# Editing a nanobody against a DUF938 protein

The starting design was a nanobody modelled against a DUF938 domain-containing protein from Rhodobacterales.

Target sequence: MKKPLILPDSPHLKDQTGDGRLHAPSAARNQEPIAEVLAQILPERGDVLELASGTGQHICAFAARWPDLTWQPSDVEDDRLDSVGAWGREAKLANLREAIRLDAVGGWDALGKTYDFIYVVNLLHLISDDQAAAVLSGMAGALSPGGQVMIYGPFSDNSAFRSEGDASFHSSLQSQDPEIGYKDSQWVLSRLEAAGLKDLSERQMPANNLILYAVKSSCS

Starting nanobody: QVQLQESGGGLVEAGGSLRLSCLGSGLYPVLLDVGWFRQAPGKEREFVASINLRVGSTNYADSVKGRFTISRDNAKNTVYLQMSSLKPEDTAVYYCAGEYSSRYLVWGQGTQVTVSS

Computed backbone of the complex, before any changes:
Amino acid sequence: MKKPLILPDSPHLKDQTGDGRLHAPSAARNQEPIAEVLAQILPERGDVLELASGTGQHICAFAARWPDLTWQPSDVEDDRLDSVGAWGREAKLANLREAIRLDAVGGWDALGKTYDFIYVVNLLHLISDDQAAAVLSGMAGALSPGGQVMIYGPFSDNSAFRSEGDASFHSSLQSQDPEIGYKDSQWVLSRLEAAGLKDLSERQMPANNLILYAVKSSCS
Amino acid sequence: QVQLQESGGGLVEAGGSLRLSCLGSGLYPVLLDVGWFRQAPGKEREFVASINLRVGSTNYADSVKGRFTISRDNAKNTVYLQMSSLKPEDTAVYYCAGEYSSRYLVWGQGTQVTVSS
Repeated sequence: MKKPLILPDSPHLKDQTGDGRLHAPSAARNQEPIAEVLAQILPERGDVLELASGTGQHICAFAARWPDLTWQPSDVEDDRLDSVGAWGREAKLANLREAIRLDAVGGWDALGKTYDFIYVVNLLHLISDDQAAAVLSGMAGALSPGGQVMIYGPFSDNSAFRSEGDASFHSSLQSQDPEIGYKDSQWVLSRLEAAGLKDLSERQMPANNLILYAVKSSCS
Repeated sequence: QVQLQESGGGLVEAGGSLRLSCLGSGLYPVLLDVGWFRQAPGKEREFVASINLRVGSTNYADSVKGRFTISRDNAKNTVYLQMSSLKPEDTAVYYCAGEYSSRYLVWGQGTQVTVSS
């Protein structure tokens, strides 16, 4: 299985807080726009899975905002799992689960439960098309009946980039690994539909990002 | 590798201005966002401002809105923080941080800003 592109962290990253909490510049920028969409689509109660939780900043903020939901962070790297834990200890939230190790490409069989809402922020452009298809299939398979999936990030539209900055970023990604880069939004939605999801939609977000969304049927 | 180096810190009187620079080297163009954080002695590191390198959209902490401006010059691999109307409570080490995604984070070594009363 091919790993996502991961560049080494700088020597100063591990010492930035002294308690293991990592900080990402983008988390503050996109947290509230994502939360506004979540307010419109989250169920009143249920289990929420976040894939590739990264620093943990988003899921901790969301768990605080929606205390009637149970929030499950996940990632694959030890320093990210530790960061999520550090954020959770500082926040002292009863509805935030301890982070689990979950490889979103191929680790779904070990998960052992379903979720009412599954989301991922800024992952698909960092992995190959085959890996992205595996993530989408896994998300769809792990949804409970009536469950929802949300995918946030940059995408192309019918193979066109939505700005010159997007084209440049895609080229930079491919210079690192030619197998990664922007996915087409319609391709992602078609993969979700092929996995049996419905009510497919996309929504414009700041910075030319999109939310892609789908629902698993309540009927079995 | 990506490396970030801050410069422009120093001692400034309250009400004054200072411009910080964050110079990127190496594989800098792979970064999605660049931001500024600050940490005063005995306090937690806090977000100051960020800019998206693709489209230039910005975000600011409430404590600095209207006083600080983040900007970029992608041709020079540089992000700037223009600080105005500085207050003693702005005294901190300022760190530049870059993000490829939640999976790659890079930080500079920091630059001290001291605002005298």

All structures and outcomes here are computed predictions, and none comes from an experiment. Numbering runs sequentially along each chain, with no antibody scheme.

The nanobody sat across target residues H23 to R29, using all three CDRs and part of its framework. CDR1 lay against the target helix carrying F169 and S172, CDR2 reached target D166 and A207, and CDR3 ran past target L7 and L126. Each design was compared with the template, meaning the best design so far.

## Y104→W

Binder Y104, in CDR3, rested against target L7 and P8. The change to tryptophan seemed to hurt predicted binding. The model could not place the variant reliably, so the cause was unclear, though the larger ring may have fitted poorly. The template kept tyrosine.

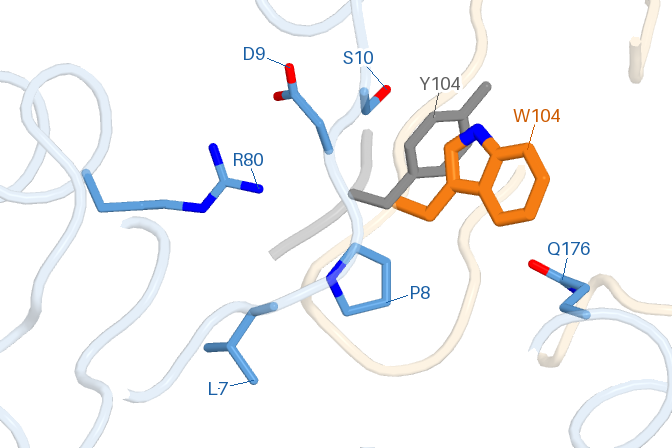
Y104→W near target L7 and P8, with the old side chain gray, the new one orange and target residues blue. Each close-up shows one of several predicted models, with close polar atoms joined by dashes; a bond that most other predictions lack is treated as absent in the text.

## E99→D and R103→G

In CDR3, E99 touched target A24 and P25 and hydrogen-bonded to both the side chain and backbone of target S26. Binder R103 formed salt bridges with target D75 and E77, and its backbone bonded to target R80.

Together, the edits were predicted to stabilize the complex and became the template. D99 kept both bonds to S26 while packing against it, and G103 kept only the backbone bond. The salt bridges were apparently dispensable. A shorter acid or a more flexible loop could have helped, but neither edit was tested alone.

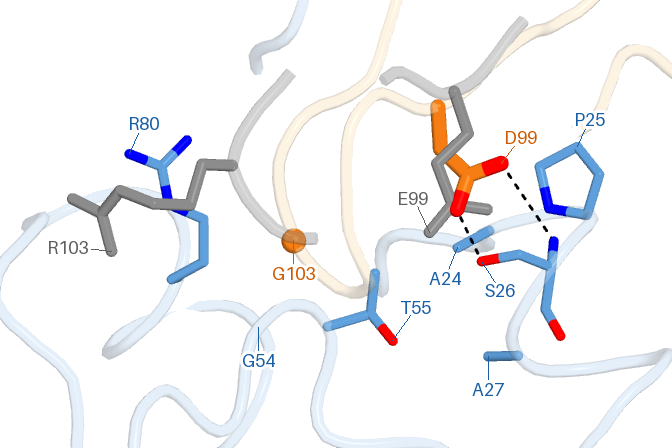
E99→D and R103→G with target A24, P25, S26 and R80.

## L105→D

Binder L105, in CDR3, nestled among target L13, L22, H23 and A24, with a backbone bond to target S10. With aspartate, predicted binding dropped sharply, and the edit was discarded. No dependable pose emerged. Burying a charge in this largely nonpolar patch would probably cost hydration with little in return.

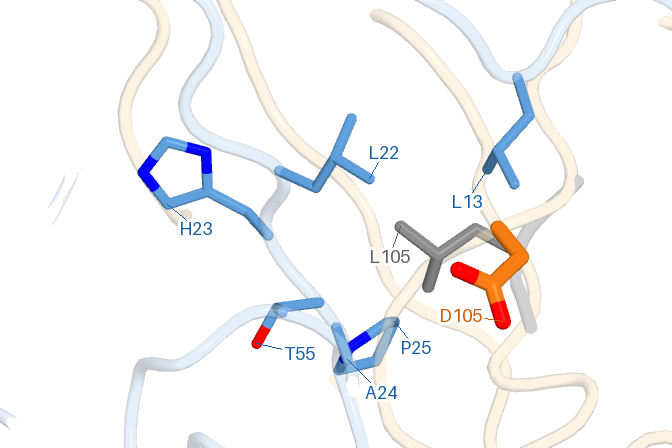
L105→D overlaid on the template's pose, beside target L13, L22, H23 and A24.

## A97→P and Y100→F

In CDR3, A97 sat against target P25, while Y100 only grazed target P8, D9, H125 and L126. Predicted affinity worsened, so neither edit stayed.

P97 still met P25, but F100 had no consistent partner, and binder S102 lost its backbone bond to target T55. Proline may have constrained the loop, or the missing hydroxyl may have mattered.

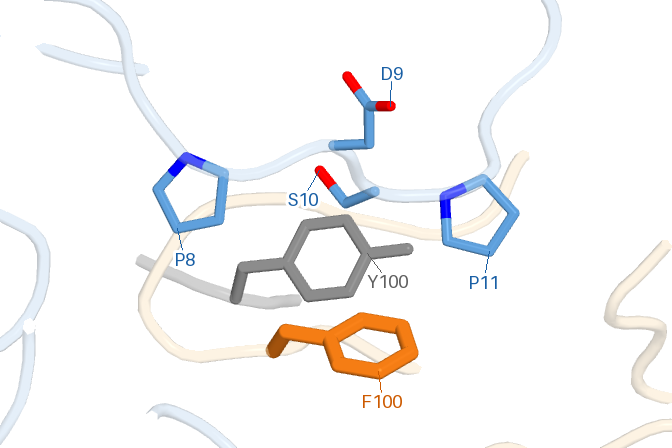
Y100→F near target P8, D9 and S10.

## S50→K and Y100→F

Binder S50, in CDR2, brushed target P25 and R29, and Y100 had the same light contacts as before. This pair was likely very detrimental to binding, and the template stood.

The variant had no trustworthy pose. F100 had allowed one in the previous design, so suspicion fell on K50, a long, positive side chain beside the target's positive R29. That was only an inference from paired edits.

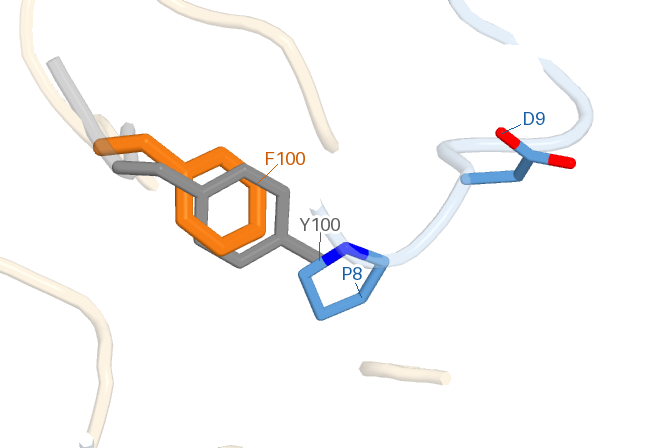
Y100→F overlaid on the template's pose, near target P8 and D9.

## S101→G

Binder S101, in CDR3, leaned on target N122. Glycine seemed to help predicted binding and entered the template.

G101 only skimmed target S26 and N122, but binder L32 gained target H125 and binder Y104 bonded to target E77. Other contacts disappeared, including the backbone bond from binder S102 to target T55. The benefit plausibly came from letting the loop resettle.

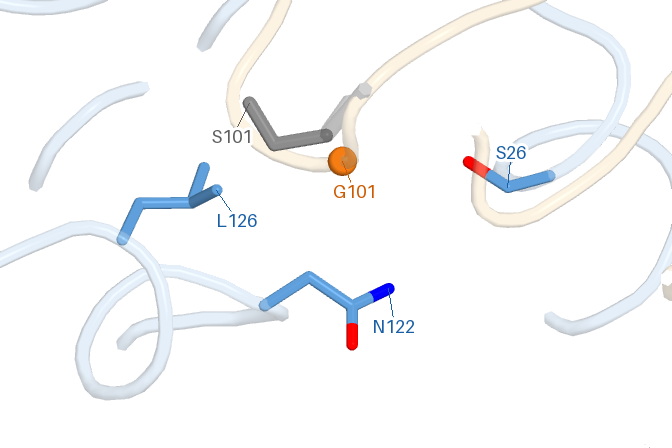
S101→G with target S26, N122 and L126.

## A97→S

Binder A97 still rested on target P25. Serine left the complex about as stable in the prediction and was not adopted. It kept that contact while others shifted nearby, suggesting that a small side chain sufficed and the hydroxyl added little.

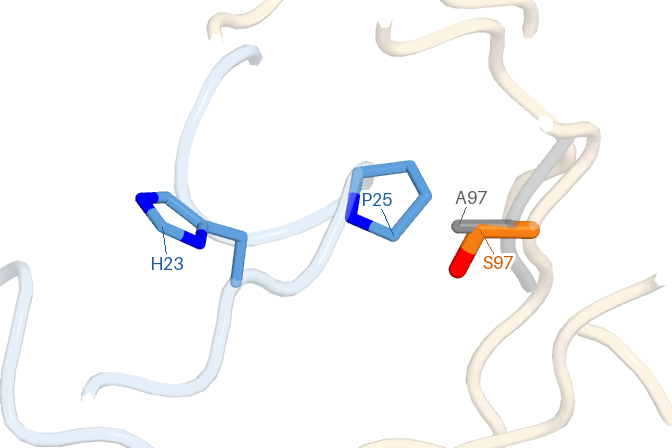
A97→S beside target H23 and P25.

## S50→Q

In this template, binder S50 packed against target P25. Glutamine sent predicted binding downward, so serine stayed.

Q50 touched target R29 instead, and binder D33 lost its packing against that arginine. Together with the lysine design, this suggested that long side chains at position 50 crowd the area.

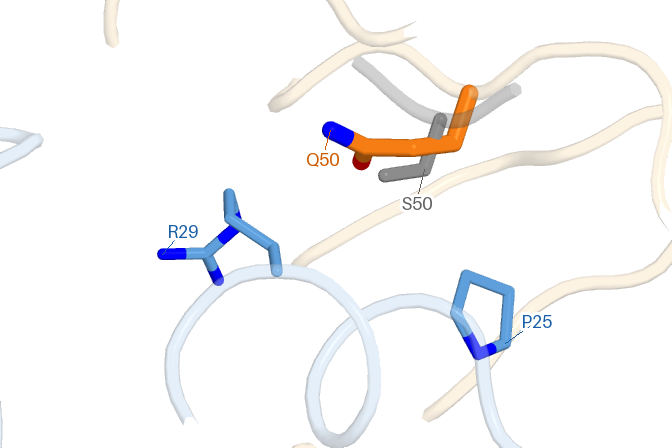
S50→Q with target P25 and R29.

## N59→V

Binder N59, in CDR2, hydrogen-bonded to the backbone of target A28 and lay against target R29. Valine improved predicted affinity and was carried forward.

V59 gave up the bond but kept R29, which binder N52 now touched too. Arginine's hydrocarbon stem can suit a nonpolar neighbor, and the lost bond may have barely repaid the cost of shedding water.

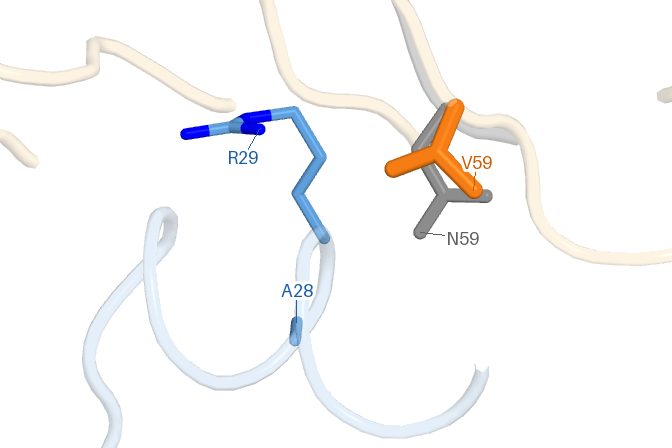
N59→V beside target A28 and R29.

## G35→S and Y100→V

Binder G35, at the end of CDR1, made glancing contact with target P25. Binder Y100 by now lay against target L5, L7 and L126, with a backbone bond to target H125.

The pair was likely highly detrimental to binding and was dropped. No reliable pose resulted. Serine may have crowded P25, or branched valine may have strained CDR3.

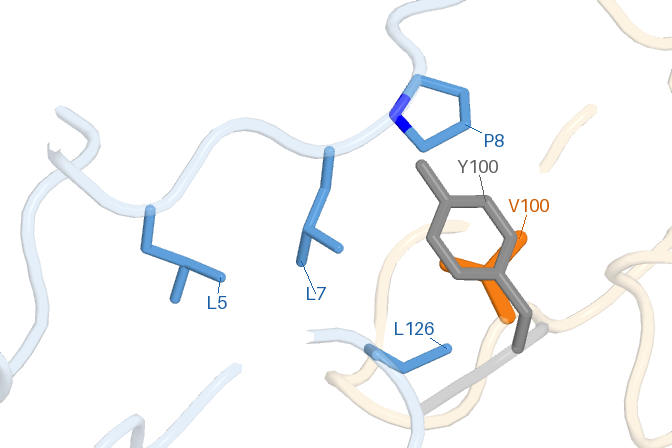
Y100→V with target L5, L7, P8 and L126.

## P29→L and Y100→R

Binder P29, in CDR1, lightly touched target F169 and S172, while Y100 lay against the same three target leucines. These edits seemed to do little to predicted binding, and the template was unchanged.

Binder L29 remained peripheral. R100 kept target L126 and the backbone bond to target H125, and added a hydrogen bond to target Q176. Position 100 apparently did not require an aromatic ring.

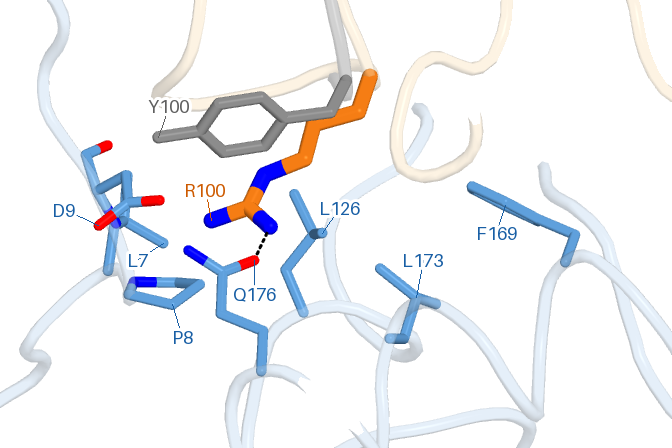
Y100→R with target L7, L126, L173 and Q176.

## G35→I

Binder G35 was again just within reach of target P25. Isoleucine was predicted to destabilize the complex severely and was rejected.

The model found no convincing placement. This edit came alone, and with the serine design it suggested that position 35 has little room for any side chain.

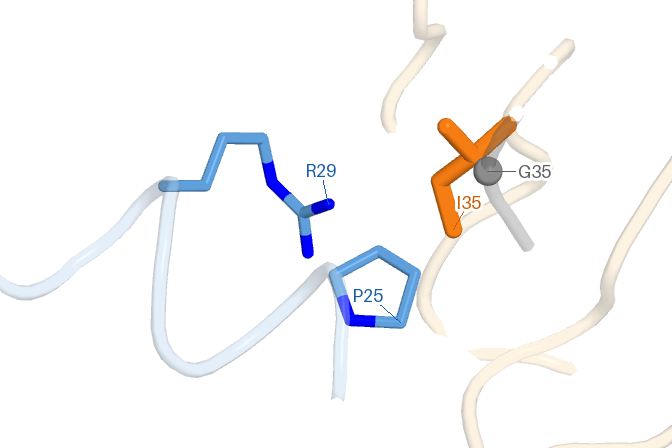
G35→I near target P25 and R29.

## G103→W

Binder G103 contributed only its backbone bond to target R80. With tryptophan, predicted binding moved in no clear direction, so glycine stayed.

W103 kept the bond and reached target L5, A52 and L123. The contacts did not explain why that extra packing brought no gain.

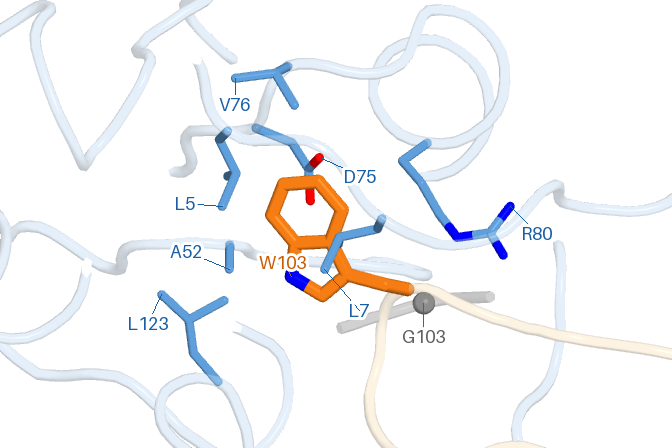
G103→W with target L5, A52, R80 and L123.

## D99→W and Y104→Q

Binder D99 packed along target A24 to S26 and made both bonds to S26. Binder Y104 now only brushed target L7, D9 and R80. Predicted affinity worsened greatly, and both edits were discarded.

The pose became too uncertain to read. Tryptophan cannot mimic a carboxylate's hydrogen bonding, making it a plausible culprit, although Q104 may have shared the blame.

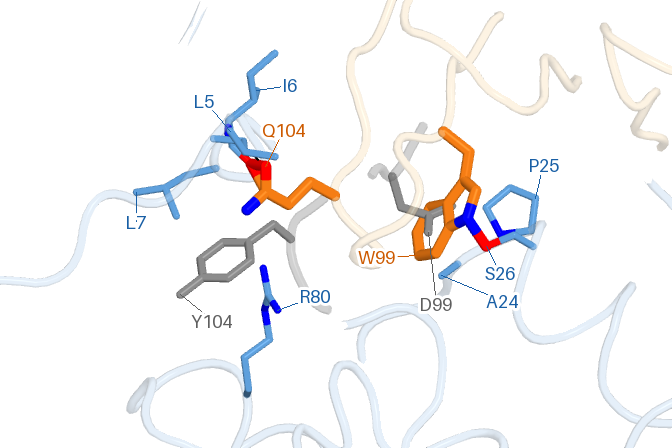
D99→W and Y104→Q with target L7, A24, P25, S26 and R80.

## L32→S and Y100→G

Binder L32, in CDR1, touched target N122 and F169. Binder Y100 still had target L5, L7 and L126, plus its backbone bond to target H125. The pair was likely beneficial for binding and became the template.

S32 retained F169, G100 retained only the backbone bond, and binder P29 gained a backbone bond to target S172. Less bulk may have let the loops seat better, but the credit could not be divided.

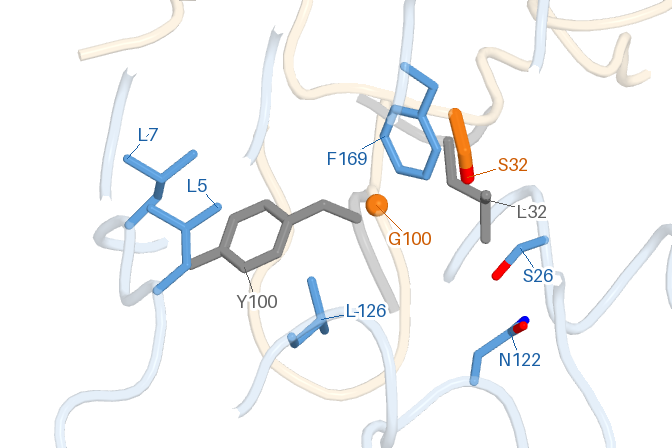
L32→S and Y100→G with target L5, L7, N122, L126 and F169.

## P29→H

Binder P29 now bonded through its backbone to target S172. Histidine seemed to make little difference to predicted binding and was not kept. The bond survived, as expected for a contact that needs no particular side chain.

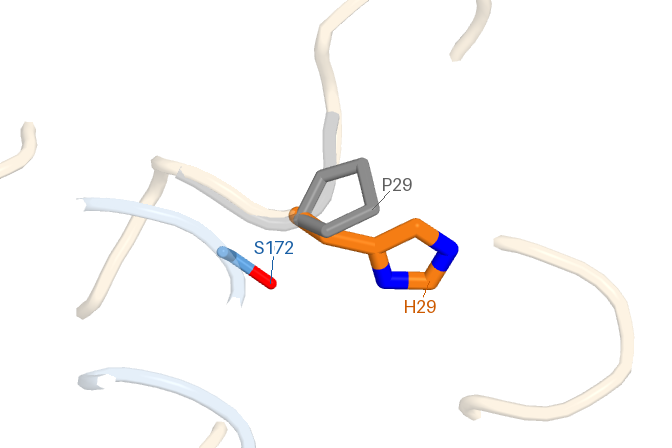
P29→H beside target S172.

## The final design and what the target wants

The best design overall carried L32→S, N59→V, E99→D, Y100→G, S101→G and R103→G. Its predicted binding was far better than the start's, with a confidently modelled interface.

Final nanobody: QVQLQESGGGLVEAGGSLRLSCLGSGLYPVLSDVGWFRQAPGKEREFVASINLRVGSTVYADSVKGRFTISRDNAKNTVYLQMSSLKPEDTAVYYCAGDGGSGYLVWGQGTQVTVSS

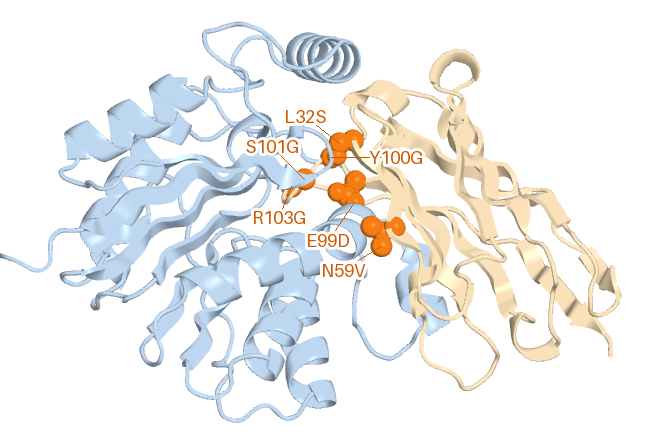
The final complex, with the target pale blue, the binder pale orange and side chains that differ from the start as orange spheres.

The predictions favor a close fit around target H23 to R29. On the binder, that means glycine at 35, small residues at 50 and 97, a short acid at 99 bonding to target S26, and valine at 59 against target R29. Leucine at 105 and tyrosine at 104 supply nonpolar packing along the target's N-terminal region.

Other binder contacts persisted but were never tested by editing. These included the salt bridges from D33, E44 and R54 to target R29, R21 and D166 respectively, and the packing of F37 and W107 against target H23.

The predictions also favor a lean CDR3, with glycines at 100, 101 and 103 and backbone bonds to target N122 and H125, alongside serine at binder position 32. Of these edits, only the one at 101 was isolated. They argue against bulk at binder positions 35 and 50, a negative charge at 105, tryptophan at 104, and probably losing the acid at 99.